# Shaping a minibinder for a GST N-terminal domain protein

The target is a GST N-terminal domain-containing protein from Alphaproteobacteria; the sequence shown may be just one domain of it.

Target sequence: MTETPFAPVLFLKAGCPFCMKVRLFLLEAGQLDGVVLREFAPGTEEETEIRGLLGPVVETVTFPAAELTPGSFTTESDAIVAHFAARAGVEPAALPTYQSYLNGVFKNLGALYRENMDLKKRLPPA

Starting binder, 85 residues: NKFSEDEAERVIEKAIKYLVSKKGMTRAKSAEFFYKRGISPRIIMYAAVPQVLDRLDAFAIFKRAGIPESEIRANLDEIYGGDNN

The predicted pose of the binder on its target:
């Protein structure tokens, strides 16, 4: 009789830049092989199942989400990164690929989304 | 001193990032913090965008913050105005 050690579970939404933030950190920190990934596409039965699972155990169902230790759930990407950084003995600021994503594509996406909102504000009200 | 709405959004945007990243607040609690201190829902929602890029997550976060659902829907329609996001 063998008991499987607990592995953290990540709940990831396809296309989510905060989910990619966590995935990329785990890859560069050498932690990705130690987690169970439950990834879903928006609008699928998998999304419904995952939201149903998380509803009773988190205050707000958002993604990424993680079960970091048995029964301990969080939905904040920075908290998830901090948990694994502590386990790995790694400073996220020292990881060049992770920082390149944060300061490059991730930052630029936020800036474009901000610009899109600013442009929409200049449109006449409906 | 009065700030323009855009200036207020940038100040609140940086404050939300600080509360979430440095003080360990959830996004919902950071939005609640400003809502309960009289910051308009519109400013809060626009300021939170760098932390919340998904309409469904945004709705859940702002509902948890205590903002009335009709105000949430009105602003999210403007912010995310597209379908399938």
């Amino acid at each position: 009789m063998t008991e499987t050690p607990f592995a953290p579970v990540l709940f990831l939404k396809a296309g989510c830049p905060f989910c990619m933030k966590v995935r990329l950190f785990l890859l560069e920190a050498g932690q990705l092989d130690g987690v169970v990934l439950r990834e879903f596409a928006p609008g699928t039965e998998e999304e419904t199942e995952i939201r149903g699972l998380l509803g009773p155990v988190v205050e707000t169902v958002t993604f990424p989400a993680a079960e970091l230790t048995p029964g301990s759930f969080t939905t904040e990407s920075d908290a998830i990164v901090a948990h694994f950084a502590a386990r790995a003995g790694v400073e996220p600021a020292a990881l060049p690929t992770y920082q390149s994503y944060l300061n490059g594509v991730f930052k630029n996406l936020g800036a474009l989304y901000r610009e899109n909102m600013d442009l929409k504000k200049r449109l006449p009200p409906a | 001193n009065k700030f323009s709405e855009d200036e207020a959004e940038r100040v609140i945007e940086k404050a939300i990032k600080y509360l979430v990243s440095k003080k360990g607040m959830t996004r919902a609690k950071s939005a609640e913090f400003f809502y309960k201190r009289g910051i308009s829902p519109r400013i809060i929602m626009y300021a939170a965008v760098p932390q919340v890029l998904d309409r469904l997550d945004a709705f859940a976060i702002f509902k948890r913050a205590g903002i009335p659902e009709s105000e949430i829907r009105a602003n999210l329609d403007e912010i995310y105005g597209g379908d399938n996001n």

The target site includes a helical stretch from L109 to K121, helix residues P17 and F18, strand residue K13, and loops around T62 and E76. All structures and effects on binding here come from computation, not experiment.

Each step mutates the current lead, the best binder so far, and its mutations carry forward only if the variant ranks better.

## Step 1: V49R/L56E

Binder V49 rests against target Y113 and M117, while binder L56 grazes target E47 and R51. What happens when both become charged?

Result: Predicted binding is weaker, and the model cannot place the binder reliably. Arginine may suit the hydrophobic patch poorly, though either mutation could be responsible.

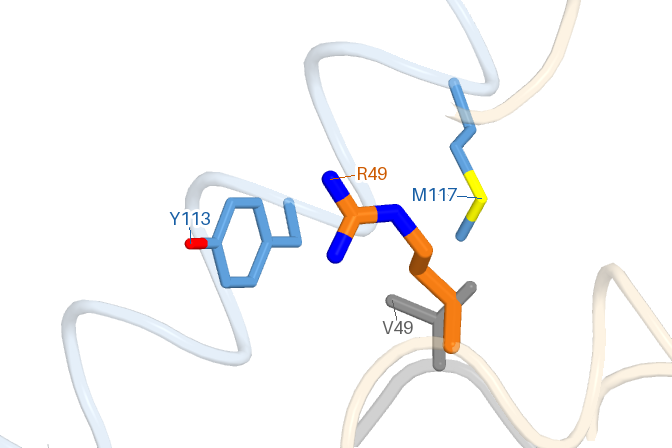
V49R beside target Y113 and M117, with the old side chain gray, the new one orange and target residues blue. In every panel, a dashed line is a polar contact in that particular model; only those that persist from model to model count as bonds in the text.

## Step 2: R27Y

In binder helix 2, R27 hydrogen-bonds to target T62, T75 and E76 and forms a salt bridge with E76. How does tyrosine fare here?

Result: The variant ranks worse, with no dependable bound arrangement. A bulky, neutral ring probably cannot reproduce arginine's polar network.

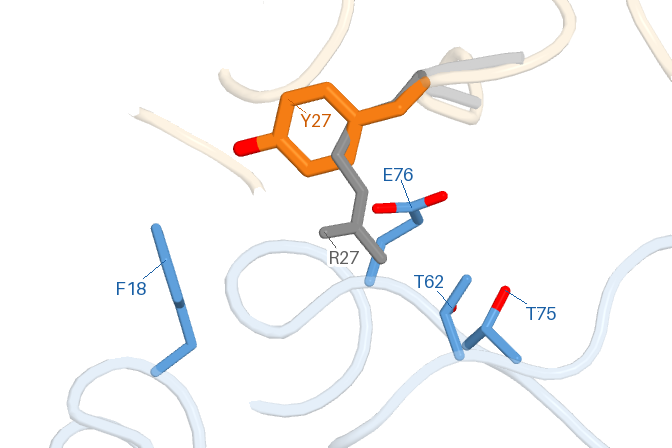
R27Y with target F18, T62, T75 and E76.

## Step 3: D54Q/I79V

Binder loop residue D54 pairs with target K13. Binder I79 touches target M117, and its backbone hydrogen-bonds to K120. What follows from neutralizing one and shortening the other?

Result: Predicted affinity falls, and the binder's placement is uncertain. Lost charge pairing, reduced packing or both could explain it.

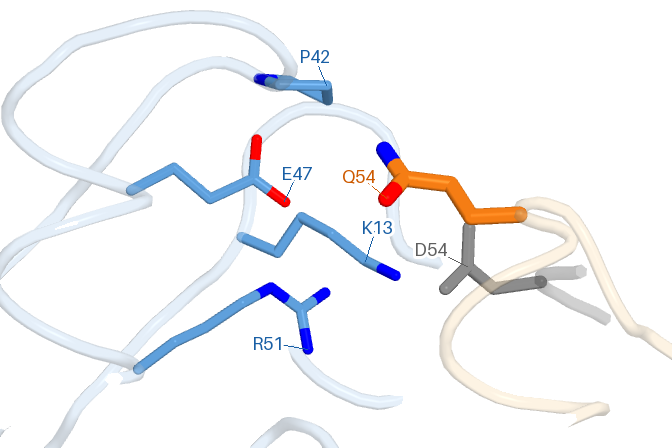
D54Q among target K13, P42, E47 and R51.

## Step 4: E13D/G81Y

E13, in binder helix 1, forms a salt bridge with target R114; binder G81 only brushes target K120. What do a shorter acid and an added ring do?

Result: The pair is predicted to weaken binding and yields no trustworthy complex. Replacing a flexible loop glycine may be costly, but neither mutation is tested alone.

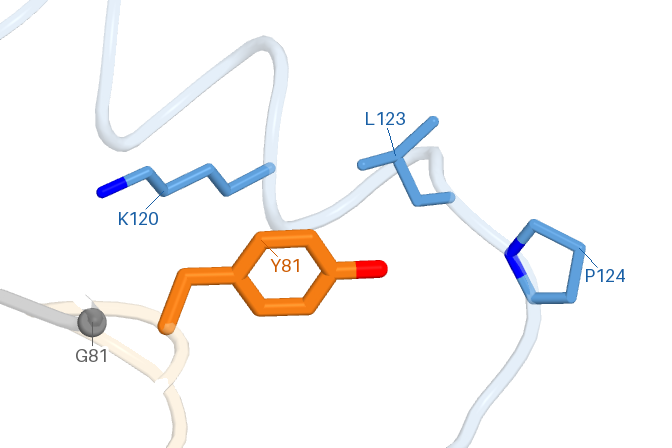
G81Y near target K120, L123 and P124.

## Step 5: D57N

In binder helix 4, D57 pairs with target K13, touches T62 and hydrogen-bonds to the F63 backbone. How does its neutral counterpart compare?

Result: By the model, this variant is less likely to bind, and its position is unresolved. Asparagine is nearly the same size, which suggests that aspartate's charge or hydrogen-bonding pattern matters.

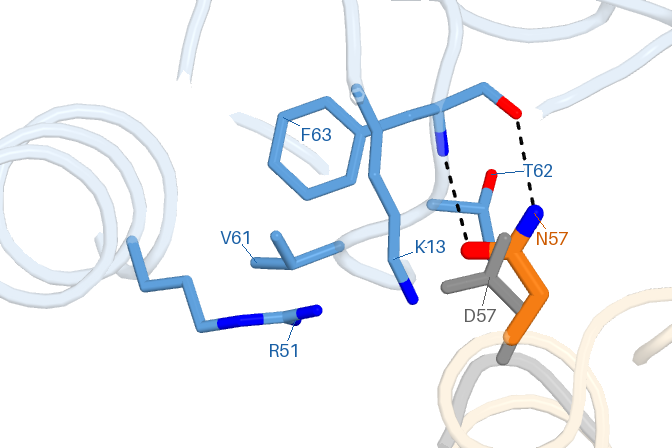
D57N with target K13, T62 and F63.

## Step 6: Y46M

Y46, in binder helix 3, lies against target M117 and K121, with a backbone hydrogen bond to R114. What if a flexible chain replaces the ring?

Result: Predicted binding is stronger, making this the current lead. M46 keeps the R114 bond and M117 contact but loses K121. These contacts do not explain the gain.

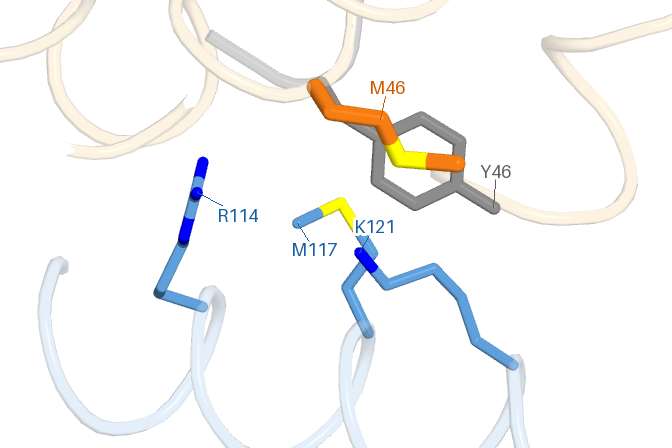
Y46M beside target R114, M117 and K121.

## Step 7: E78K

E78, in binder helix 5, skims target K120 and K121. What does reversing its charge do?

Result: The design ranks worse and has no reliable placement. Repulsion between lysines is conceivable in this particular design, but such marginal contacts explain little.

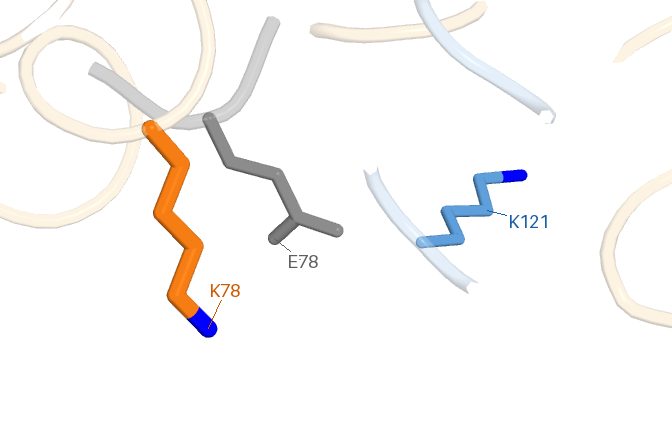
E78K near target K121.

## Step 8: E13Y/T26R

Binder E13 pairs with target R114, and binder loop residue T26 touches target E76. How do tyrosine and arginine serve in their places?

Result: Predicted affinity falls sharply, leaving no convincing complex. Removing the acid opposite R114 is a plausible cause, though T26R may contribute.

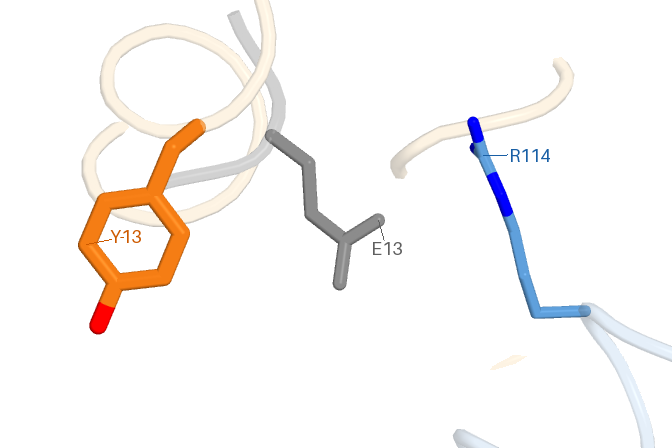
E13Y near target R114, with the variant overlaid on the earlier design's pose.

## Step 9: M46Y/L53M

Binder M46 contacts target R114 and M117, while binder loop residue L53 nestles against target F18, L109 and Y113. What comes of restoring tyrosine at 46 and placing methionine at 53?

Result: Predicted binding is far stronger, and this becomes the current lead. Y46 regains target K121, and M53 adds P17 to leucine's contacts. Binder P50 now touches target M117, and the binder's I79 backbone bonds to target K120.

This design differs from the start only by L53M, so that mutation accounts for the gain over the start. Unbranched methionine probably fits the hydrophobic patch more comfortably.

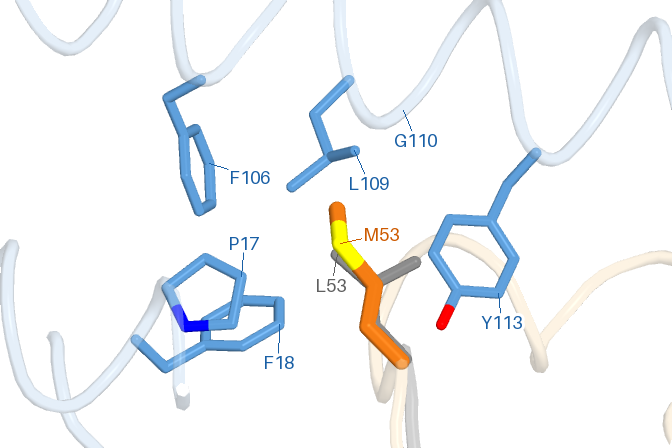
L53M among target P17, F18, L109 and Y113.

## Step 10: V52G

V52, in binder helix 3, makes only glancing contact with target F18. What happens without its side chain?

Result: The variant ranks worse. The G52 backbone bonds to target K13 and its neighbors gain contacts, but binder R27 loses its salt bridge to target E76, and binder V49 leaves target M117. Glycine may loosen the helix and shift the interface.

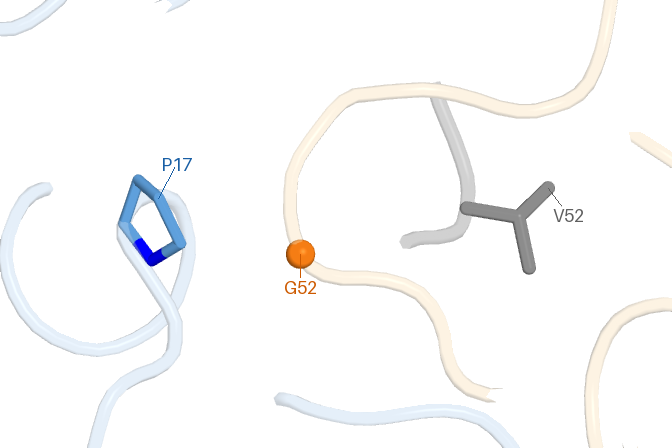
V52G near target P17, with the old binder overlaid on the new pose.

## Step 11: D54K

Binder D54 forms a salt bridge with target K13. How does lysine fare there?

Result: The model finds binding much less likely and settles on no arrangement. Turning attraction to K13 into repulsion is the likely reason, consistent with step 3.

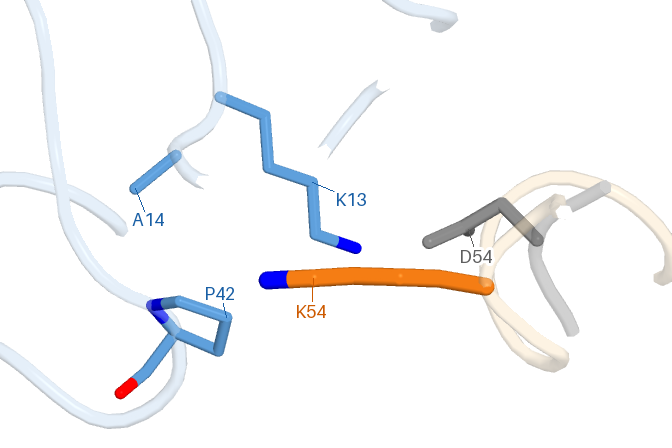
D54K near target K13, A14 and P42, with the variant overlaid on the earlier design's pose.

## Step 12: R10T/M53H

R10, in binder helix 1, pairs with target D118 while lying against like-charged R114. Binder M53 contacts target P17, F18, L109 and Y113. What do threonine and histidine bring?

Result: Predicted binding is far weaker, and new contacts cannot be assigned reliably. A lost salt bridge or a polar ring in the hydrophobic patch could each contribute.

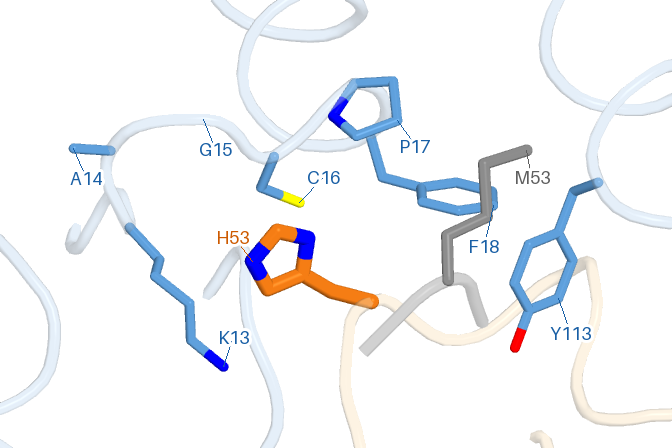
M53H with target K13, P17, F18 and Y113.

## Step 13: M53F/G82P

Binder M53 sits beside target aromatics F18 and Y113; binder G82 has no consistent target partner. What about phenylalanine at 53 and proline at 82?

Result: This pair ranks far worse. F53 touches the same four residues as methionine, and binder D54, L56 and D57 gain contacts, although binder P50 loses target M117. Contacts alone do not explain the drop; the rigid ring or the proline may introduce strain.

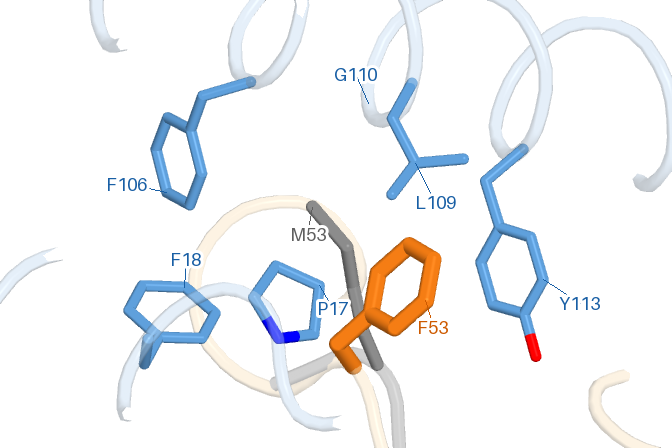
M53F among target P17, F18, L109 and Y113.

## Step 14: D6W/R10E

Binder D6 pairs with target K121 and lies near target D118, the partner of binder R10. How does an aromatic at 6 with an acid at 10 compare?

Result: The mutations are predicted to weaken binding greatly, and no credible complex emerges. Removing two salt bridges and setting an acid opposite D118 probably disrupts the charge pattern.

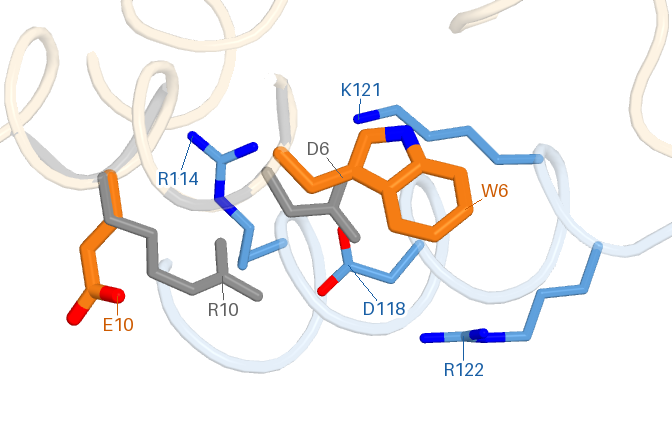
D6W/R10E near target R114, D118, K121 and R122, with the variant overlaid on the earlier design's pose.

## Step 15: E78K

Binder E78 now grazes only target K120. What does the charge reversal do in a binder carrying Y46 and M53?

Result: Predicted affinity rises, and E78K joins the current lead. K78 still scarcely reaches K120, and binder R42 comes near like-charged target K121; neither explains the gain. The contrast with step 7 shows that a mutation's effect can depend on the surrounding sequence.

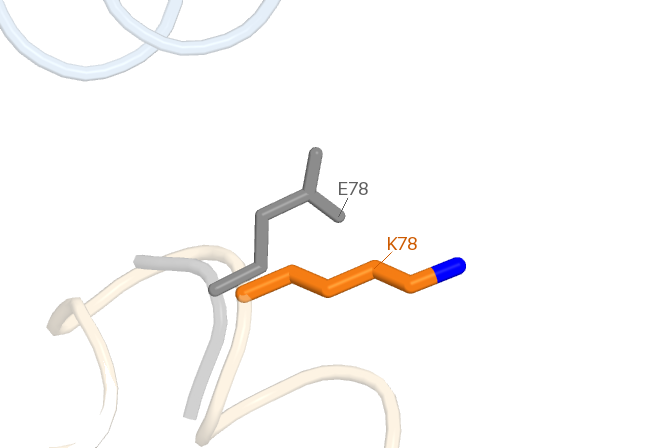
E78K, with no target residue close enough to draw.

## Step 16: E13D/R27H

Binder E13 and R27 form salt bridges with target R114 and E76, respectively. What happens with a shorter acid at 13 and histidine at 27?

Result: The pair is predicted to strengthen binding and becomes the current lead. D13 keeps the salt bridge and also presses against R114. H27 retains the backbone bond to E76, trading the salt bridge for a hydrogen bond and packing.

Elsewhere, binder S21 bonds to target D78 and binder D57 pairs with target K13, while binder E9 loses its bridge to target R114. Shorter side chains may let the surfaces settle together, but neither mutation can be credited alone, and E13D was also in the pair that ranked worse in step 4.

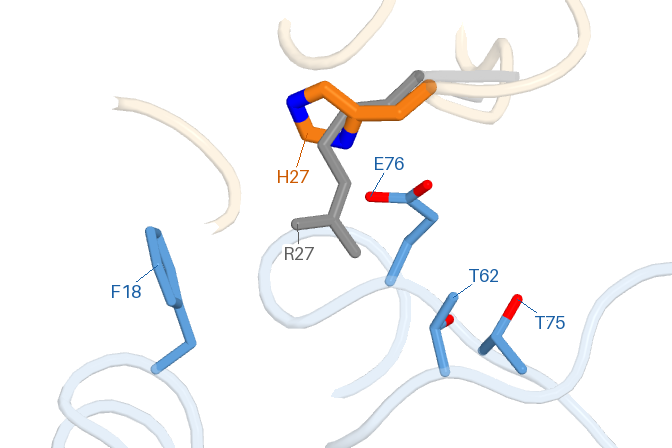
R27H with target F18, T62, T75 and E76.

## What this target wants from a binder

The best design comes from step 16. It carries E13D/R27H/L53M/E78K, ranks far better than the start and has a confidently predicted interface.

Final sequence: NKFSEDEAERVIDKAIKYLVSKKGMTHAKSAEFFYKRGISPRIIMYAAVPQVMDRLDAFAIFKRAGIPESEIRANLDKIYGGDNN

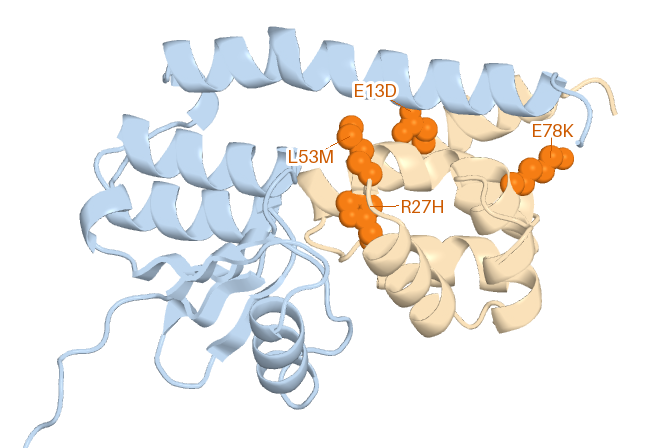
The final complex, with the target pale blue, the binder pale orange and side chains that differ from the start as orange spheres.

The predictions favor a hydrophobic center, with flexible methionine at binder position 53 against target F18, L109 and Y113, and binder Y46, V49, P50 and I79 around target M117.

Around that center, they favor matched charges: binder acids at 54 and 57 for target K13, at 13 for R114, and at 6 and 9 for K121, plus arginine at 64 for target E59. Binder position 27 suits a hydrogen-bonding partner for target E76, either arginine or, alongside D13, histidine.

They disfavor lysine at binder position 54, asparagine at 57, tyrosine at 27 and glycine at 52. Rings at 53, charge at 49 and replacing D6 or R10 also look unfavorable, though that evidence comes only from paired mutations. Lysine at the peripheral position 78 is favored only in the binder carrying Y46 and M53.